Interviewer: The target is the bacterial transcriptional regulator MraZ: MFRGRFFHVMDDKGRITIPPRYREILQERTDRHLIVTNLDGYLIAFPQSEWEVIEQRLSQLSFLRKDFRAFQRLFVSGASECPLDRQGRILLPPSLREYAKLDKDVVLAGAVRCFEIWDRQLWDQEMTRIEAMDSDEVRKELGI

The starting antibody Fv, numbered sequentially along each chain, is: VH: QVQLQESGPGLVKPSETLSLTCTVSGFDMSMQYLHWVRQAPGKGLEWLGVIGSDGWESYNTPFTSRLTISVDTSKNQFSLKLSSVTAADTAVYYCARSRSGPLDHWGQGTLVTVSS VL: EIVLTQSPDFQSVTPKEKVTITCRASQSIGGYLHWYQQKPDQSPKLLIKHGFLRESGIPSRFSGSGSGTDFTLTINSLEAEDAATYYCQQDYRAPYTFGQGTKLEIK

Designer: Every structure and effect on binding described here is computed, not measured.

Interviewer: What does light-chain Y96→F do?

Designer: This CDR-L3 tyrosine rests against target T30 and hydrogen-bonds to the backbone of target E28. The mutation is predicted to impair binding. No reliable pose emerges, so the missing hydroxyl is only a possible cause, and only in this background.

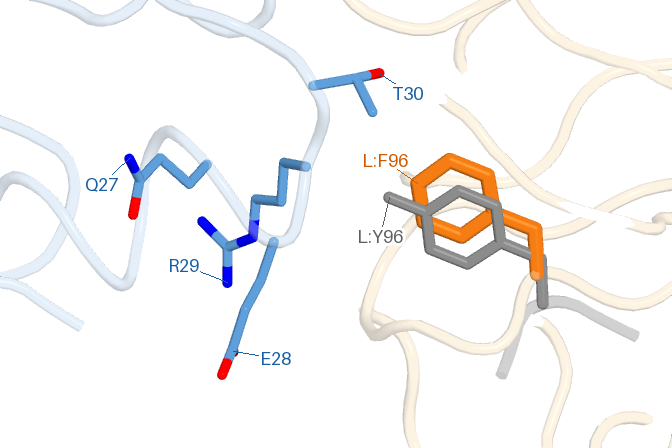
Light-chain Y96→F near target E28, R29 and T30, with the old side chain gray, the new one orange and target residues blue. The close-ups each come from a single predicted structure, whose polar contacts are dashed; the text counts only contacts that most of the models share.

Interviewer: And light-chain D91→S?

Designer: The aspartate, also in CDR-L3, only grazes target E28 and R29. Predicted binding is stronger, and this candidate becomes the incumbent. Serine makes equally little contact, though heavy-chain S100 now meets target S49. Removing a negative charge near target E28 may relieve repulsion.

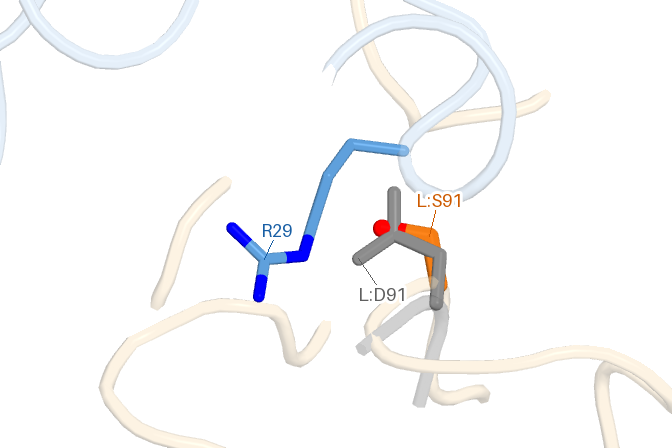
Light-chain D91→S beside target R29.

Interviewer: How about heavy-chain S53→K/W56→M?

Designer: In CDR-H2, S53 brushes target R32 and R86, while W56 lies against target Q27 and E28. The pair brings a large predicted loss. The complex cannot be modelled with confidence, and neither mutation can be blamed individually.

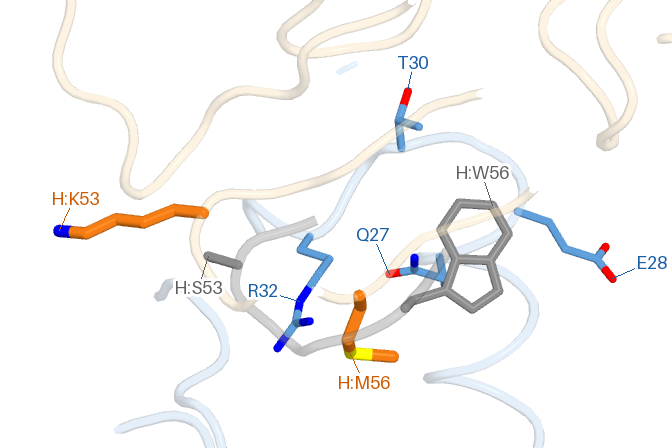
Heavy-chain S53→K/W56→M with target Q27, E28, T30 and R32.

Interviewer: What happens with heavy-chain W56→L alone?

Designer: That replaces the same ring over target Q27 and E28, and the modelled interaction gets weaker. Leucine scarcely reaches target Q27 and R32. Heavy-chain V50 gains contact with target T30, but heavy-chain D54 stops packing against target R32. Tryptophan's broad face probably covers this helical patch better.

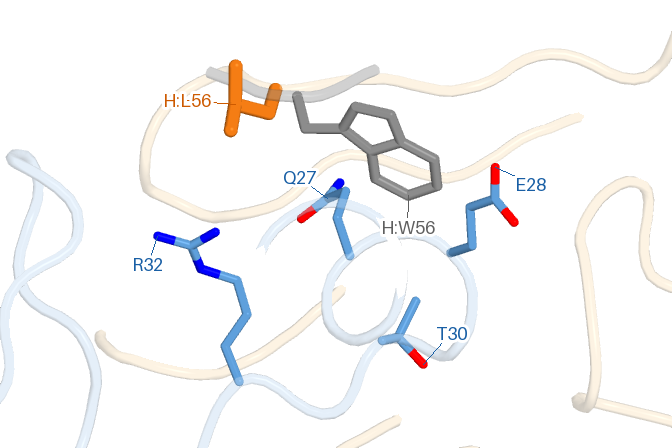
Heavy-chain W56→L with target Q27, E28, T30 and R32.

Interviewer: And light-chain R93→T?

Designer: This CDR-L3 arginine leans on target E28. The mutation is predicted to be neutral, so the incumbent stays. Threonine hydrogen-bonds to the same glutamate, apparently an even trade.

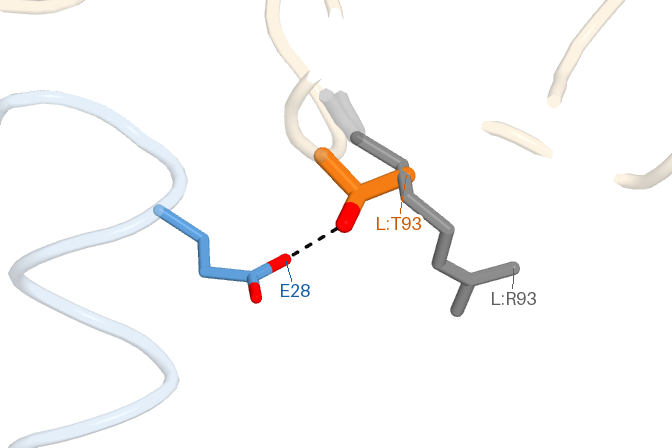
Light-chain R93→T beside target E28.

Interviewer: What about heavy-chain R99→T?

Designer: In the incumbent, this CDR-H3 arginine only skims target T30 through H33 and Q48. The result is a predicted gain, and it is carried forward. Threonine settles against target R32, although heavy-chain D54 loses its packing and salt bridge there. A short, uncharged side chain plausibly suits a spot beside a target arginine better than another long cation does.

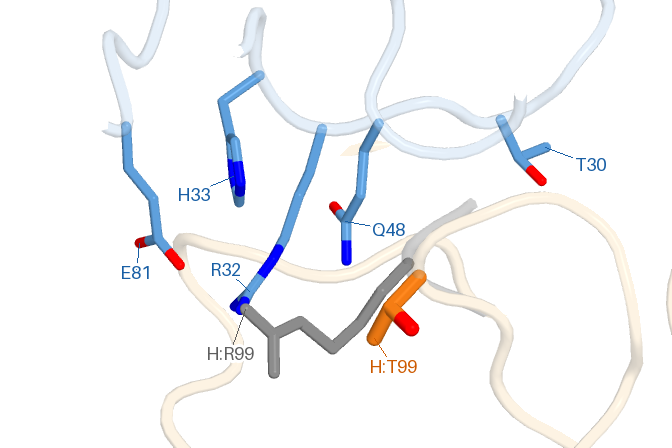
Heavy-chain R99→T among target T30, R32, H33, Q48 and E81.

Interviewer: And heavy-chain T99→Y at that same position?

Designer: It replaces the threonine resting on target R32, and predicted binding is weaker. Tyrosine hydrogen-bonds to target H33 and lies against it and Q48, while heavy-chain D54 regains its salt bridge. However, light-chain H50 loses packing with target V53, and light-chain Y96 loses a hydrogen bond to target T30. The larger ring may shift the antibody, gaining local contacts at the light chain's expense.

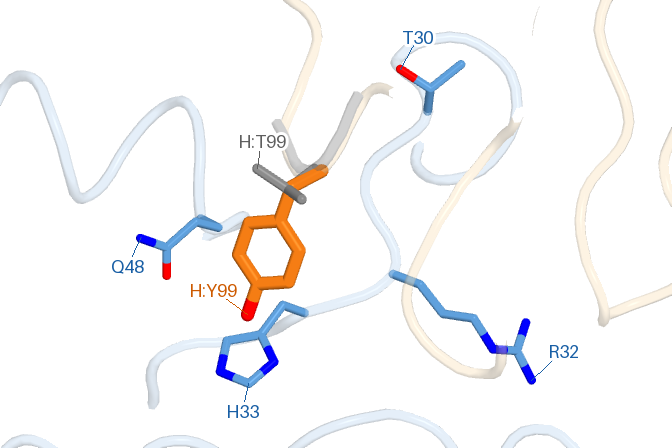
Heavy-chain T99→Y with target T30, R32, H33 and Q48.

Interviewer: How does heavy-chain G101→E/light-chain K49→R fare?

Designer: The CDR-H3 glycine hydrogen-bonds through its backbone to target R29 and T30, and the framework lysine lightly contacts target E52. This candidate is predicted to be strongly deleterious. Its pose is uncertain. A backbone so close to the target may leave no room for glutamate, but the two effects cannot be separated.

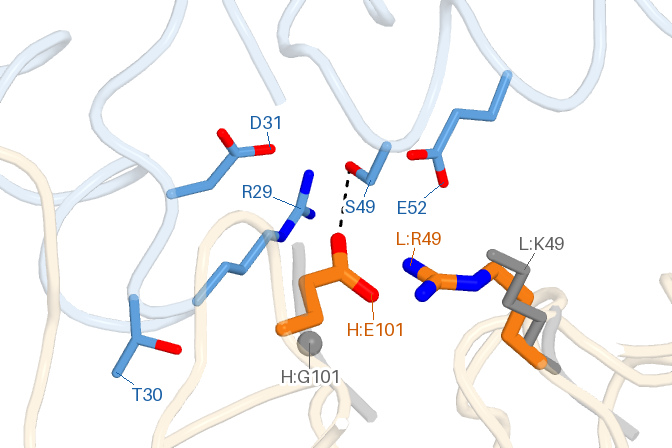
Heavy-chain G101→E/light-chain K49→R with target R29, T30 and E52.

Interviewer: What of heavy-chain D54→S/light-chain Y92→F?

Designer: The CDR-H2 aspartate hydrogen-bonds to target Q27, and the CDR-L3 tyrosine sits against target R29. Together the mutations give a predicted loss. Phenylalanine keeps that packing, but serine hardly touches target Q27. The lost bond is a plausible, unisolated cause, even though heavy-chain Y33 gains one to the backbone of target D31.

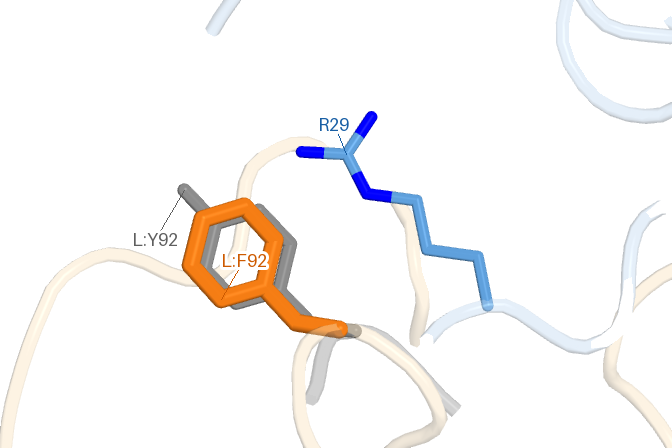
Light-chain Y92→F beside target R29.

Interviewer: And light-chain L53→I/Y96→F?

Designer: The CDR-L2 leucine covers target E52, V53 and Q56 on a helix. The tyrosine hydrogen-bonds to target E28 and T30 and packs against the latter. The pair is predicted to improve binding and becomes the incumbent.

Isoleucine contacts target V53 and Q56, while phenylalanine lies on target R29 and T30. Nearby, light-chain Y92 and A94 gain backbone hydrogen bonds to target R29 and E28 respectively, and light-chain R93 packs against target E28. Since Y96→F alone is a predicted loss in the starting design, either isoleucine outweighs it or its effect depends on the surrounding sequence.

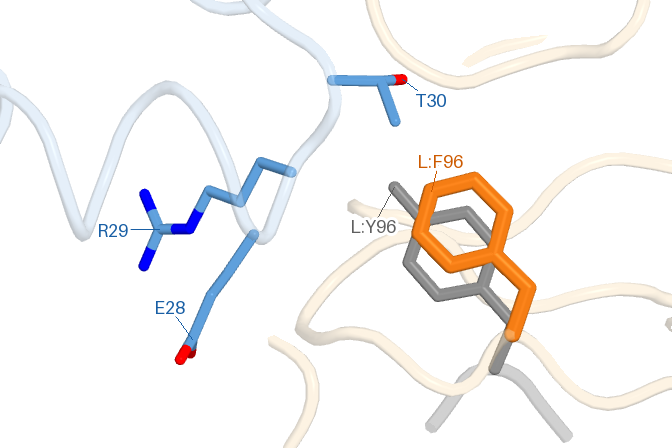
Light-chain Y96→F with target E28, R29 and T30.

Interviewer: What does heavy-chain Y33→D/S100→D do?

Designer: The CDR-H1 tyrosine lies across target T30 and R32. The CDR-H3 serine fits against target Q48 and S49 and hydrogen-bonds to target E52. The modelled interaction gets much weaker, with no dependable pose. Losing the ring could contribute, as could placing an acid beside target E52.

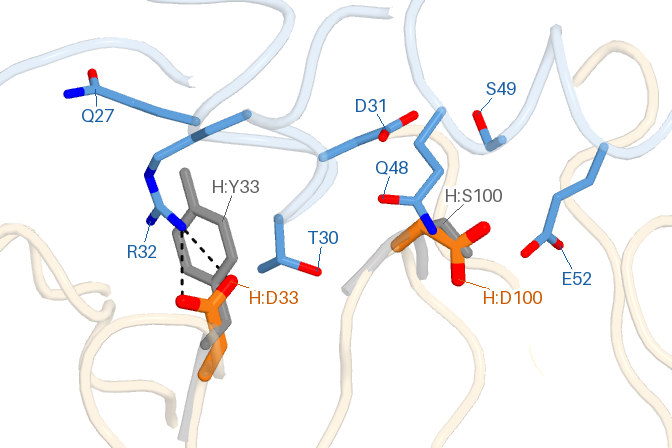
Heavy-chain Y33→D/S100→D with target T30, R32, Q48, S49 and E52.

Interviewer: And heavy-chain S30→E/Y33→F?

Designer: In CDR-H1, the serine just reaches target R32, and the tyrosine again covers target T30 and R32. Predicted binding is essentially unchanged, so neither mutation is kept. Glutamate forms a salt bridge with target R86, and phenylalanine spans target T30, D31 and R32. The ring may matter more than its hydroxyl, though opposing effects could be cancelling.

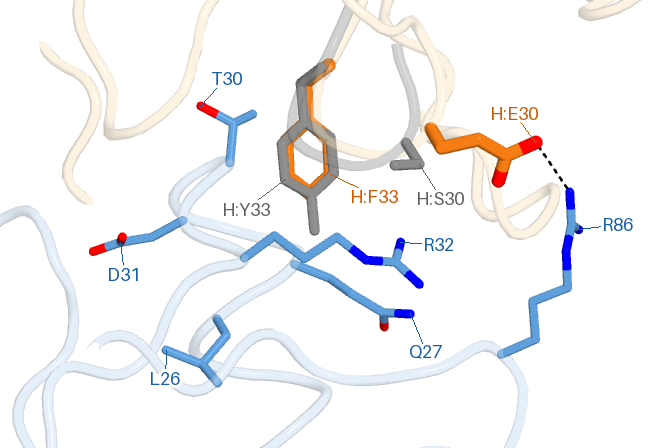
Heavy-chain S30→E/Y33→F with target T30, D31, R32 and R86.

Interviewer: How about heavy-chain Q32→Y/light-chain Y32→W?

Designer: The CDR-H1 glutamine has no consistent target contact. The CDR-L1 tyrosine hydrogen-bonds to target R29, S49 and E50 and packs against the first two. This candidate is predicted to be beneficial and takes over as incumbent.

Tryptophan covers all three residues and keeps a hydrogen bond to target S49, whereas the new heavy-chain tyrosine merely grazes target R32. Heavy-chain S30 gains a backbone hydrogen bond to target R32, and heavy-chain T99 packs and bonds with target Q48, while light-chain Y92 lets go of target R29. The wider indole ring may help, but credit belongs to the pair.

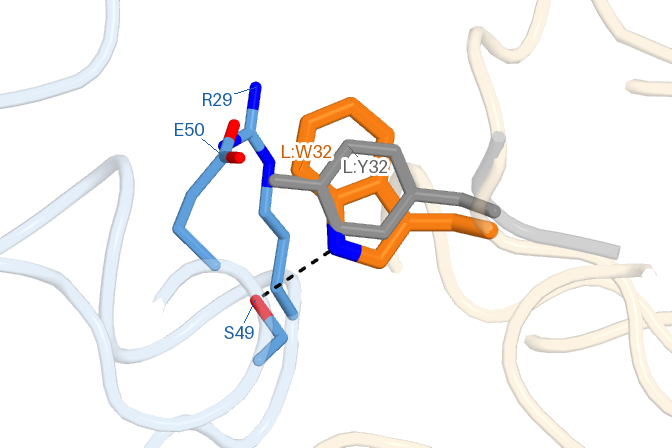
Light-chain Y32→W with target R29, S49 and E50.

Interviewer: What happens with light-chain I53→L?

Designer: Isoleucine sits on target V53 and Q56, and restoring leucine is predicted to impair binding. Leucine also reaches target E52, and light-chain Y92 recovers its contacts with target R29. Yet packing is lost between light-chain F52 and target Q56, and between heavy-chain T99 and target Q48. This isolates an advantage for isoleucine, perhaps because branching nearer the backbone seats the surrounding residues better.

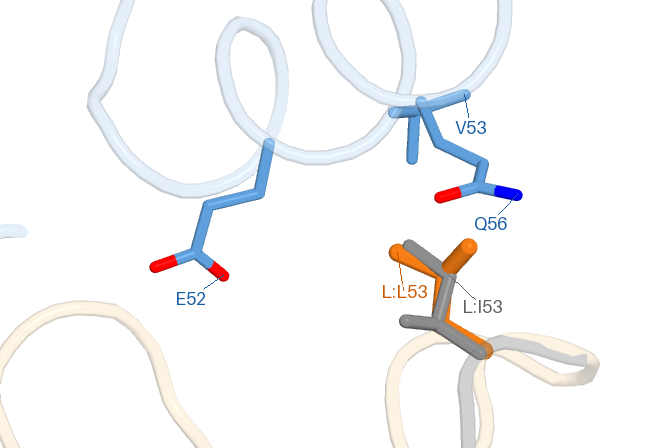
Light-chain I53→L against target E52, V53 and Q56.

Interviewer: And heavy-chain S100→L?

Designer: Serine nestles against target Q48 and S49, hydrogen-bonds to target E52 and pairs backbone to backbone with target T30. Predicted binding is far weaker. No trustworthy pose results, but the site probably needs a small hydrogen-bond donor, and leucine's side chain is bulky and nonpolar.

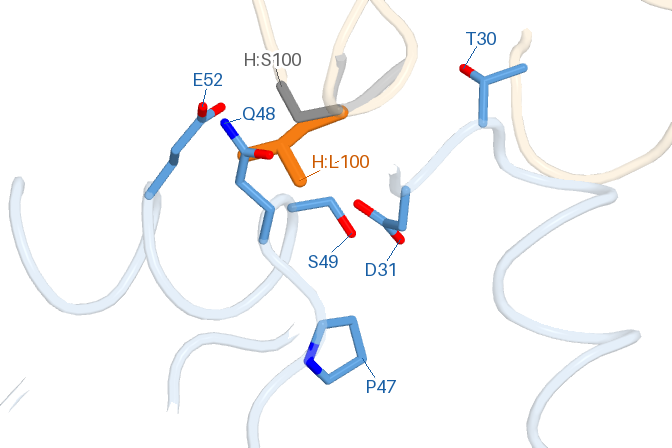
Heavy-chain S100→L, laid onto the earlier design's pose, with target T30, Q48, S49 and E52.

Interviewer: What about heavy-chain G101→T/light-chain A94→Y?

Designer: Both residues hydrogen-bond through their backbones, the glycine to target T30 and the CDR-L3 alanine to target E28. The predicted loss is large. The antibody cannot be placed reliably, so crowding at either position remains an inference.

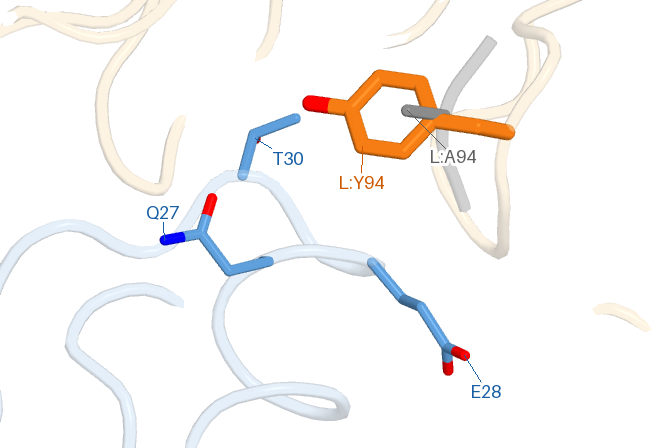
Light-chain A94→Y near target Q27, E28 and T30.

Interviewer: Which candidate ranks highest overall?

Designer: The incumbent carrying heavy-chain Q32→Y/R99→T and light-chain Y32→W/L53→I/D91→S/Y96→F. Its predicted binding is far stronger than the starting design's, and its interface is modelled with confidence. Its sequence is: VH: QVQLQESGPGLVKPSETLSLTCTVSGFDMSMYYLHWVRQAPGKGLEWLGVIGSDGWESYNTPFTSRLTISVDTSKNQFSLKLSSVTAADTAVYYCARSTSGPLDHWGQGTLVTVSS VL: EIVLTQSPDFQSVTPKEKVTITCRASQSIGGWLHWYQQKPDQSPKLLIKHGFIRESGIPSRFSGSGSGTDFTLTINSLEAEDAATYYCQQSYRAPFTFGQGTKLEIK

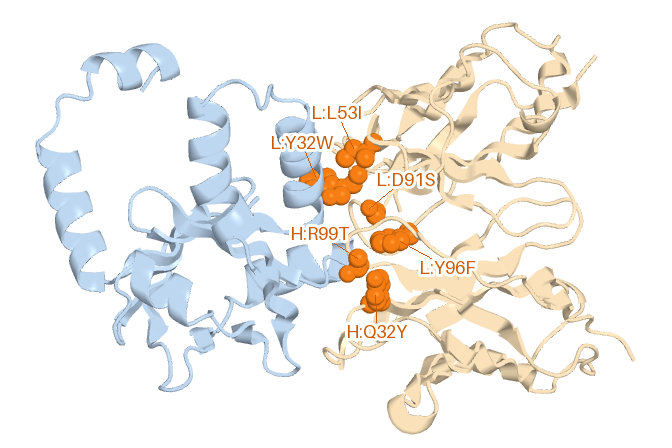
The whole final complex, with the target pale blue, the binder pale orange and side chains that differ from the start as orange spheres.

Interviewer: So what does MraZ want from a binder?

Designer: The predictions favor aromatic faces around target Q27 through R32, supplied by heavy-chain Y33 and W56 and light-chain W32 and F96. Along the target helix from Q48 to Q56, they favor packing by light-chain H50, F52 and I53, with isoleucine preferred to leucine. Target E52 takes hydrogen bonds from light-chain H50 and heavy-chain S100, and a salt bridge from light-chain K49.

Where the backbones meet, they favor small residues: heavy-chain T99, S100 and G101, and light-chain A94. They disfavor arginine or tyrosine at heavy-chain 99, leucine at heavy-chain 56 or 100, and aspartate at light-chain 91. Enlarging heavy-chain G101 or light-chain A94, or putting acids at heavy-chain 33 and 100, also looks risky, though that evidence comes only from paired mutations.